Designing a minibinder against dihydrofolate reductase

The site considered here asks a binder to cover exposed aromatic rings while satisfying the charges around them. The target is dihydrofolate reductase from an Oscillospiraceae bacterium. Its F69, F70 and P71 offer nonpolar surface, close to the basic R44 and K45 and the acidic E48, D66, E67 and E72. Burying nonpolar surface is generally favorable, but taking water from a charged group is costly unless a new partner replaces it. All structures and binding effects described here are predicted by computation, and none comes from a laboratory measurement.

Target sequence: MFTIIAAIGRSNELGKDGDLIWHLPSDMKFFRETTSGHTIIMGRKTFESLGRVLPNRHHVVLTHADESFFPEEVEVVHSFAEVYTKYRDVDEDVFIIGGGEIYRLFFSYAEKMYLTQVNEIHFNADTFFPEIDARNWDVRDLMKIDEDGHQAVIREYIRKK

Starting binder sequence: SSEAERLARIEELLKEYAREAFERRGGKVESLSEFYDILFEALKRLLAELLAGKSPEEQERIKKLVRRARQEKFEEIKEMLQ

Predicted starting complex, target first:
Amino acid sequence: MFTIIAAIGRSNELGKDGDLIWHLPSDMKFFRETTSGHTIIMGRKTFESLGRVLPNRHHVVLTHADESFFPEEVEVVHSFAEVYTKYRDVDEDVFIIGGGEIYRLFFSYAEKMYLTQVNEIHFNADTFFPEIDARNWDVRDLMKIDEDGHQAVIREYIRKK
Amino acid sequence: SSEAERLARIEELLKEYAREAFERRGGKVESLSEFYDILFEALKRLLAELLAGKSPEEQERIKKLVRRARQEKFEEIKEMLQ
């Protein structure tokens, strides 16, 4: 089951110049705990932003770059069709962790999302999360964050059927 | 062994190509993204040179050695470019 995990601003802002805008300690902790023991699918820029391979997770990078460009424990795939076919029938959460192109590729296939709604607008953002039609999702609040002068809510979205 | 000698040579070429890419960019790295751009430029050059004229089986063996060289030298190259 494909599950998106992301932090977004009030206008669905994700990032600027390939870098993530939102860095809240409690959101980072939620990400680490929620994805631990699972497969995480990402683009090259998102992999670079992690800085290293995270423990206890299977990393999958969707990229045109050769697999020799990545650590041996990283799985490299070269097309959406390839990664979709391999992971579509996995009977657990397979996390989509970004960036913007990766979120767009998987958005229609995700059955669940964990979205951290940051109560801020970032006027210089150049990457945005897809528009969410609330009629298609059952939503509940999981956690409120109020730290470092920033407010956010982590929400669970389950696609209606 | 022959494989250990090949790996050591590939490691040294990777370091050399990374240093050359770093110098062509003005000898300055200000972000992790810039570091990865330099590393990937070096890896592209290395693969292009080593894979040329090789059978598919030998290409696969070379790619594995390059991946090991990257794994072994990643931190050293990162420090070298600071």

The binder has 82 residues and meets the target with its second and third helices. Helix 2 brings S33 to the target's K45, Y36 to its E48, and F40, L43 and L47 to its F69. Helix 3 reaches the target's stretch from D66 to V74 through K63, R67, R70 and Q71. Each candidate is made from, and compared with, the best design so far, called the parent sequence. Substitutions always refer to the binder.

Candidate 1. F40Y+L51A is predicted to leave binding essentially unchanged. In helix 2, the binder's F40 lies against the target's R44, F69 and F70. Tyrosine keeps R44 and F69, loses F70, and reaches the target's E48, where its hydroxyl can account for a new hydrogen bond. Position 51, further along the helix, has no lasting target contact as leucine or alanine, while the binder's L47 slips off F69. The gains and losses may cancel, and the parent sequence stays.

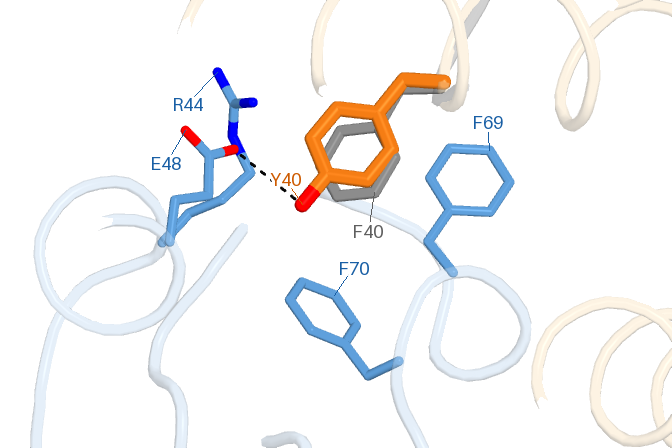
F40Y beside the target's R44, E48, F69 and F70, with the old side chain in gray, the new one in orange and target residues in blue. These views use one predicted model apiece and draw its polar contacts as dashes; the text goes by what most predictions agree on, which may be fewer bonds.

Candidate 2. Y36W+L47K is predicted to impair binding severely. In the parent sequence, Y36 rests against the target's E48, and L47 against its D66 and F69. The candidate has no reliable modelled placement, so its new contacts cannot be read. Tryptophan may be too bulky, or lysine may be a poor replacement for leucine beside an aromatic ring. Neither substitution is kept.

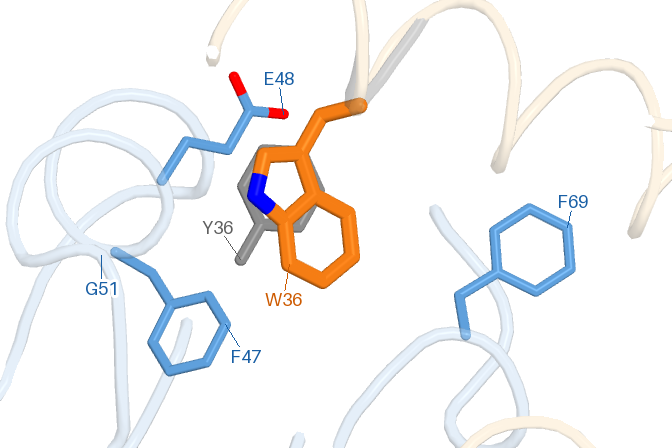
Y36W overlaid on the parent sequence's pose, near the target's F47, E48, G51 and F69.

Candidate 3. With A4E+F40Y, predicted binding stays about level. Position 4, in helix 1, makes no persistent contact with the target before or after. The binder's Y40 again hydrogen-bonds to the target's E48 and touches R44 and F69, but gives up F70. Seeing this exchange twice suggests that the position tolerates a hydroxyl, although an added hydrogen bond need not bring a net gain. The parent sequence is retained.

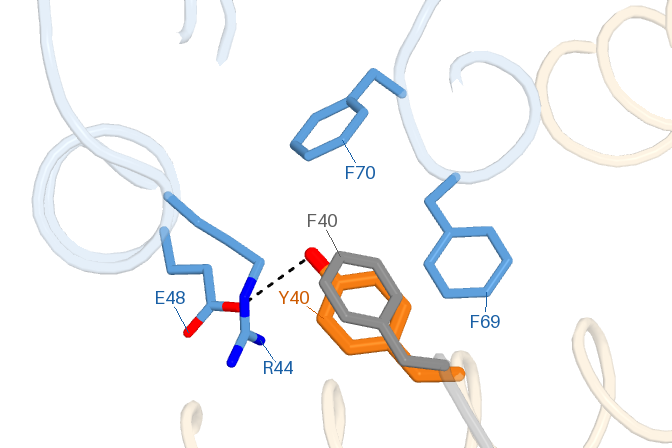
F40Y among the target's R44, E48, F69 and F70.

Candidate 4. For S33N+Y36L, the prediction is a large impairment of binding. Both positions lie early in helix 2, where serine hydrogen-bonds to the target's K45 and tyrosine leans on its E48. No dependable arrangement of the complex emerges. Asparagine is longer than serine and may not reproduce its bond, while leucine presents a different shape from the flat tyrosine ring. Either could be responsible, and both are dropped.

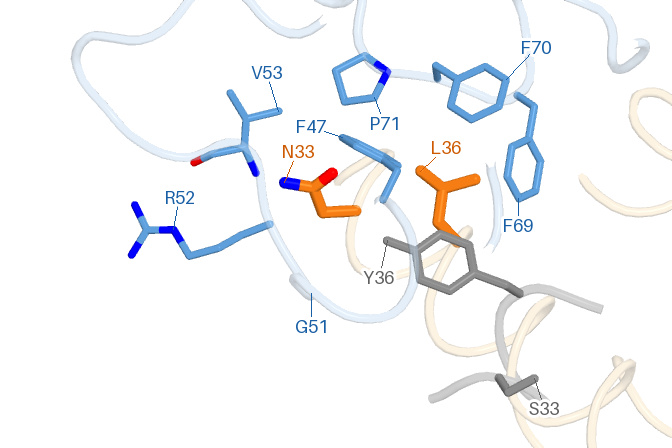
S33N+Y36L, shown with target residues including F47, G51, R52, V53 and F69.

Candidate 5. L47R+R67L is predicted to impair binding greatly. The first substitution puts a charge where leucine meets the target's D66 and F69. The second removes a helix 3 arginine that hydrogen-bonds to the backbone of the target's E67, F70, P71 and V74 and lies along E67, S68 and E72. A leucine side chain cannot donate hydrogen bonds, which makes this a plausible cause. However, the candidate's position on the target is uncertain, and the two effects cannot be separated. It is set aside.

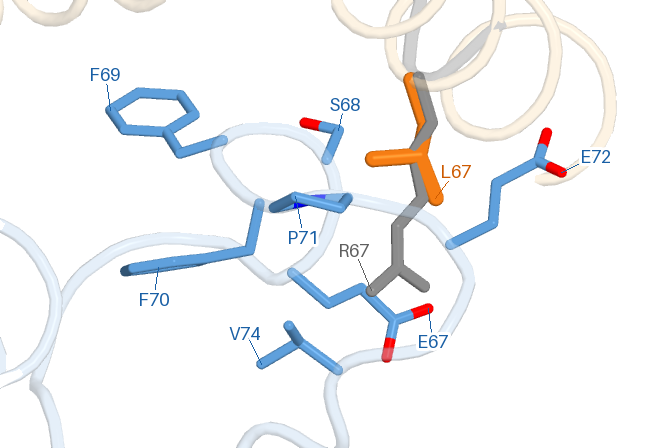
R67L superimposed on the parent sequence's pose, beside the target's E67 through E72 and V74.

Candidate 6. Y36H+F40M is predicted to impair binding. Histidine still touches the target's E48, as tyrosine does, and methionine keeps the target's R44 and F69 but loses F70. In helix 3, the binder's R67 picks up contact with F70 while its R70 loses P71. A flexible methionine may fill the space less well than a ring, though histidine could share the blame. The parent sequence stands.

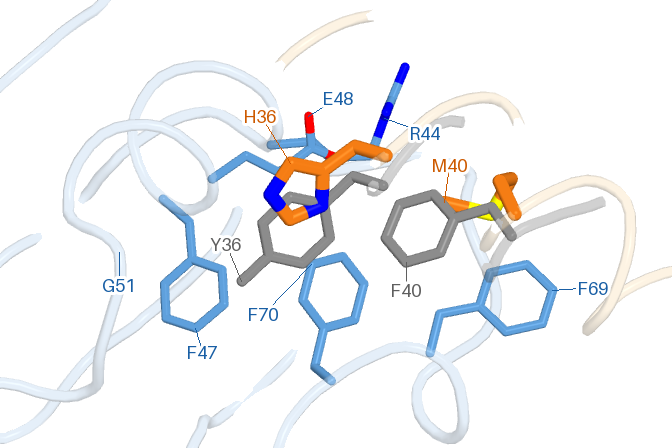
Y36H+F40M near the target's R44, F47, E48, G51, F69 and F70.

Candidate 7. K44R+L65Q is predicted to improve binding. Position 44 in the binder's helix 2 only grazes the target's F69, whether it holds lysine or arginine. Position 65 in helix 3 has no stable contact with the target in either form. The contacts therefore do not explain the gain, which might arise within the binder itself. Both substitutions enter the parent sequence.

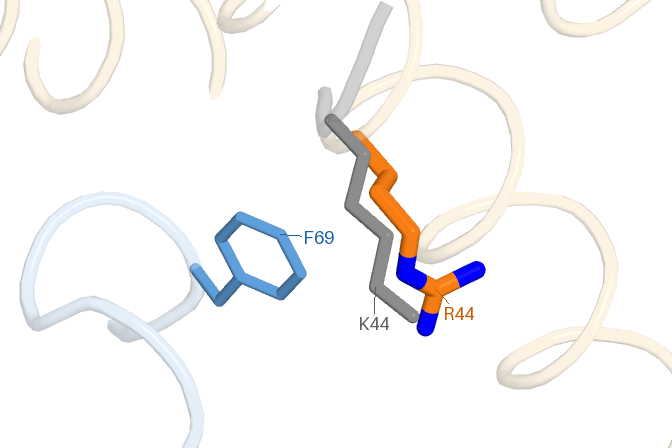
K44R next to the target's F69.

Candidate 8. The pair K63N+R70F is predicted to impair binding sharply. In helix 3, K63 forms a salt bridge with the target's D66, and R70 hydrogen-bonds to the backbone of the target's F69 while lying against F69, F70 and P71. The candidate cannot be placed with confidence. Asparagine lacks the charge for the bridge, and phenylalanine lacks a side-chain donor for the backbone bond, so an aromatic neighborhood does not necessarily call for another ring. The pair is discarded.

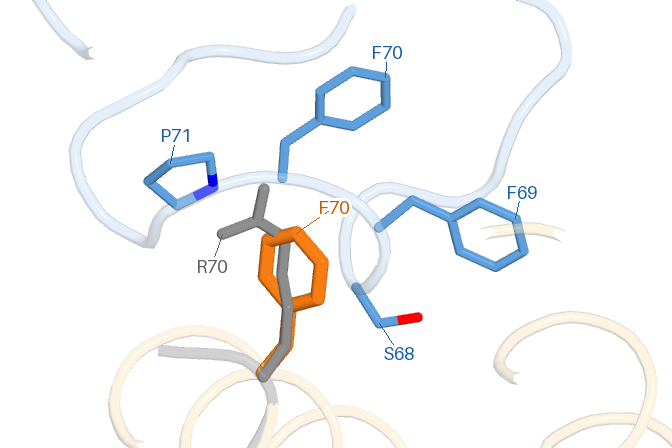
R70F laid over the parent sequence's pose, with the target's S68, F69, F70 and P71.

Candidate 9. A large impairment of binding is predicted for F40N+Q71L. The binder's F40 covers the target's R44, F69 and F70, while its Q71, in helix 3, touches P71 and hydrogen-bonds to E73 and the backbone of E72. Modelling yields no trustworthy complex. Placing a small polar group at a nonpolar contact and a nonpolar group at a polar one could hurt in both places. The parent sequence is unchanged.

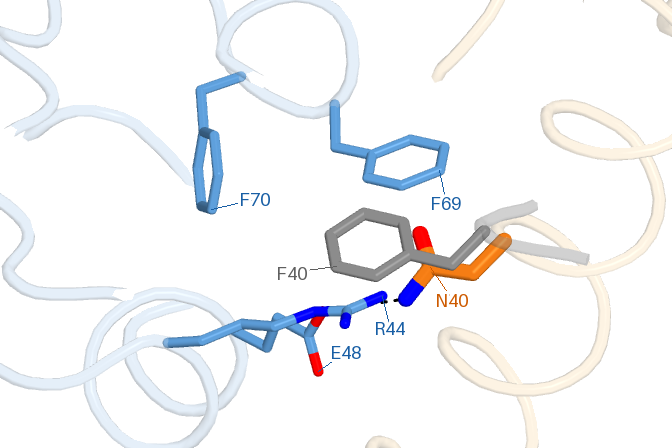
F40N with the target's R44, E48, F69 and F70.

Candidate 10. D37Q+L47E is predicted to impair binding heavily. The binder's D37, in helix 2, forms a salt bridge with the target's K45, whereas glutamine holds no regular contact. Glutamate at 47 hydrogen-bonds to the target's S68, but it loses F69 and presses a negative charge against the target's D66. The lost bridge, the lost nonpolar contact and the repulsion probably outweigh the new bond. Neither change carries forward.

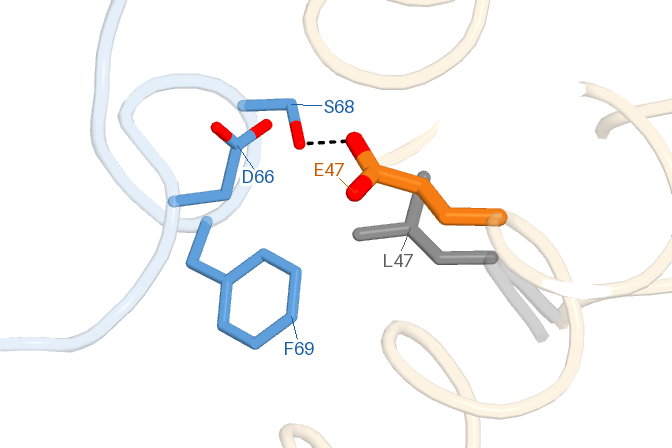
L47E beside the target's D66, S68 and F69.

Candidate 11. Y36I+F40Y is predicted to improve binding. Isoleucine keeps contact with the target's E48 and adds K45. The binder's Y40 hydrogen-bonds to E48 and now nestles among the target's R44, E48, A65, F69 and F70. Nearby, the binder's L32 gains contact with the target's S49, and its S33 with D17 and K45. At the other end, the binder's L47, K63 and V66 lose close contact with F69, D66 and S68, respectively. Since F40Y made little difference in candidates 1 and 3, isoleucine may let the helix settle so that tyrosine fits better. Y36I is never tested alone, however, and the leucine in candidate 4 warns that smaller size may not suffice. This becomes the parent sequence.

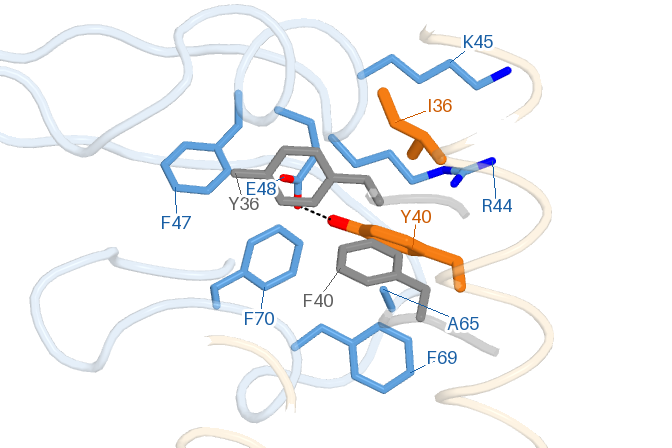
Y36I+F40Y with the target's R44, K45, F47, E48, A65, F69 and F70.

Candidate 12. With L32R+S33Q, binding is predicted to be badly impaired. Arginine trades leucine's contact with the target's S49 for contact with G51 and a hydrogen bond to the backbone of E48. Glutamine only brushes E48, giving up serine's hydrogen bonds to the target's K45 and D17 backbone. The binder's I36 also loses K45, and its D37 loses salt bridges to the target's R44 and K45. The longer side chains seem to displace this end of helix 2, and contacts gained by the binder's L47, K63 and R67 do not compensate. The candidate is dropped.

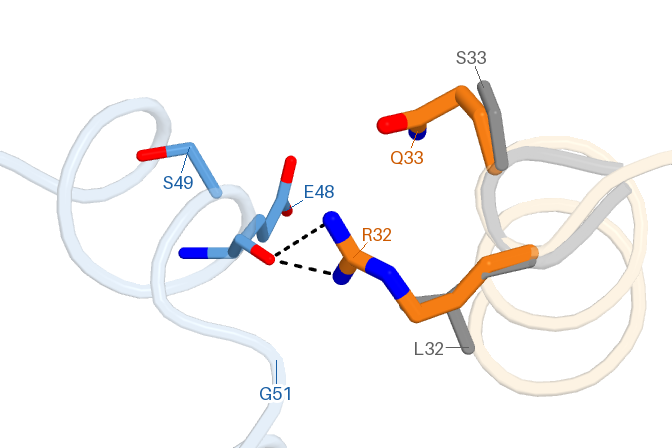
L32R+S33Q near the target's E48, S49 and G51, with the earlier binder overlaid on the new pose.

Candidate 13. A4E+R61K is predicted to have no appreciable effect on binding. Neither position 4 in helix 1 nor position 61 in helix 3 engages the target consistently, before or after. Such a result is unsurprising for changes away from the interface, and the parent sequence remains.

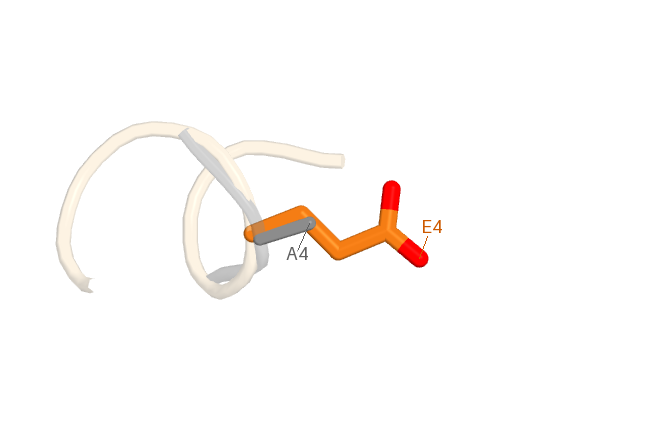
A4E, with no target residue close enough to draw.

Candidate 14. For A4E+L51A, the prediction is improved binding. Neither position maintains a target contact, old or new, but the binder's L47 regains the target's F69. Trimming L51 might let that part of helix 2 adjust. The explanation is tentative, because the same substitution accompanied the loss of that contact in candidate 1, and A4E has also appeared in candidates with no gain. Both substitutions join the parent sequence.

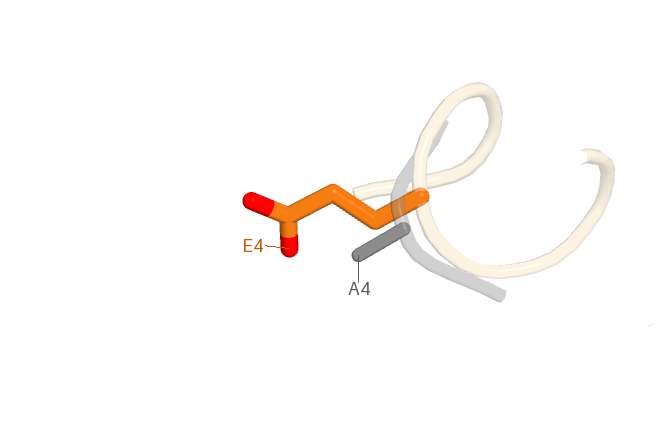
A4E, shown without target residues because none lies near enough.

Candidate 15. D37N+L43A is predicted to impair binding drastically. The binder's D37 bridges to the target's R44 and K45, and its L43, also in helix 2, sits against F69. No convincing bound position is found for the candidate. Asparagine preserves roughly the shape of aspartate without its charge, and alanine is probably too short to reach the ring, so either loss could matter. Both substitutions are rejected.

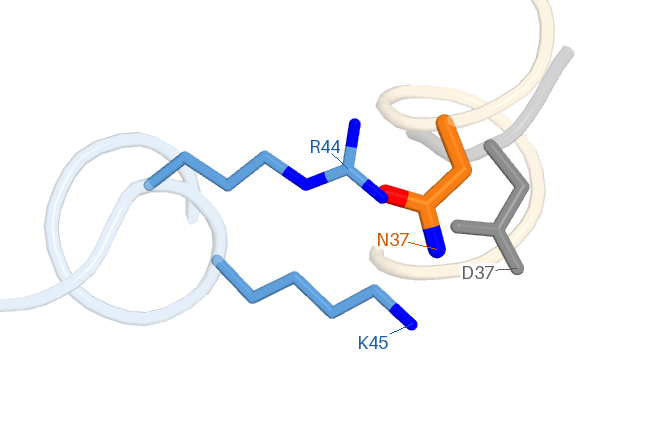
D37N placed onto the parent sequence's pose, beside the target's R44 and K45.

Candidate 16. R44A+L47Q is predicted to impair binding by a wide margin. Alanine still touches the target's F69 and removes a close approach of like charges between the binder's R44 and the target's R44. Glutamine at 47 hydrogen-bonds to the target's D66 and S68 but abandons F69. As with glutamate in candidate 10, polar bonds appear to be a poor trade for leucine's contact, although losing the arginine may contribute. The parent sequence is kept.

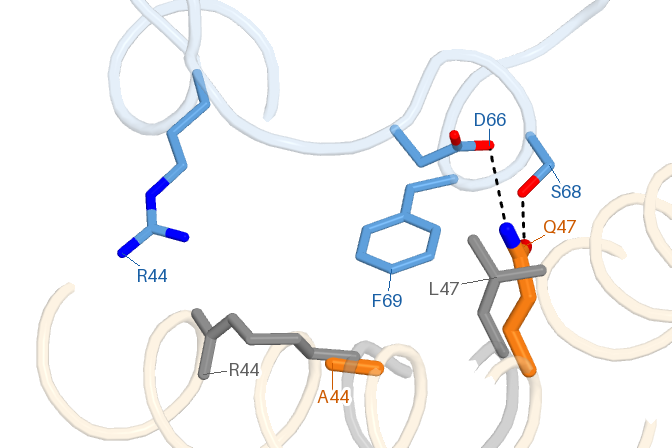
R44A+L47Q with the target's R44, D66, S68 and F69.

The best design overall is candidate 14, which carries A4E+Y36I+F40Y+K44R+L51A+L65Q. It is predicted to bind far better than the starting design, and its interface is modelled with confidence.

Final binder sequence: SSEEERLARIEELLKEYAREAFERRGGKVESLSEFIDILYEALRRLLAELAAGKSPEEQERIKKQVRRARQEKFEEIKEMLQ

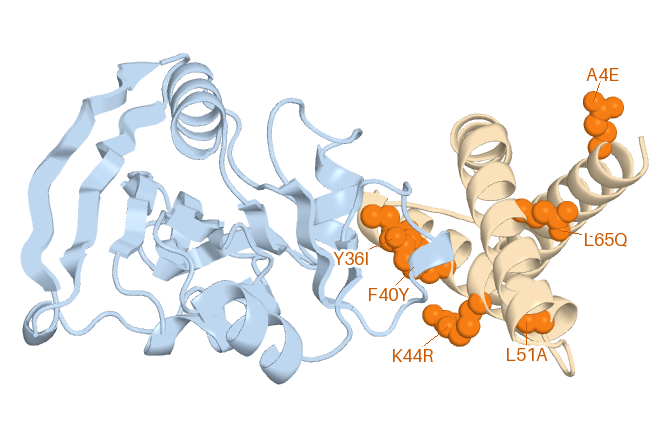
The final complex, with the target in pale blue, the binder in pale orange and side chains that differ from the start as orange spheres.

The predictions favor a binder that surrounds the target's F69 with nonpolar surface, supplied by an aromatic ring at 40, leucines at 43 and 47, and valine at 66. Tyrosine at 40, paired with isoleucine at 36, also satisfies the target's E48. Near the target's S49, D17 and K45, they favor leucine at 32 and a small hydrogen-bonding serine at 33, with an acidic residue at 37 to meet the target's R44 and K45. Helix 3 is favored to supply positive side chains: K63 for the target's D66 and E67, R67 for E72 and the nearby backbone, and R70 for E48 and the backbone of F69. Q71 is best left polar.

The predictions disfavor polar or charged residues at 47, longer side chains at 32 and 33, and removal of the ring at 40, the leucine at 43 or the charges at 37, 63, 67 and 70. Because every candidate changes two positions, these preferences are inferences, strongest where they recur, as at 47. Substitutions with little or no target contact can also accompany predicted gains, but their benefit may depend on the rest of the sequence.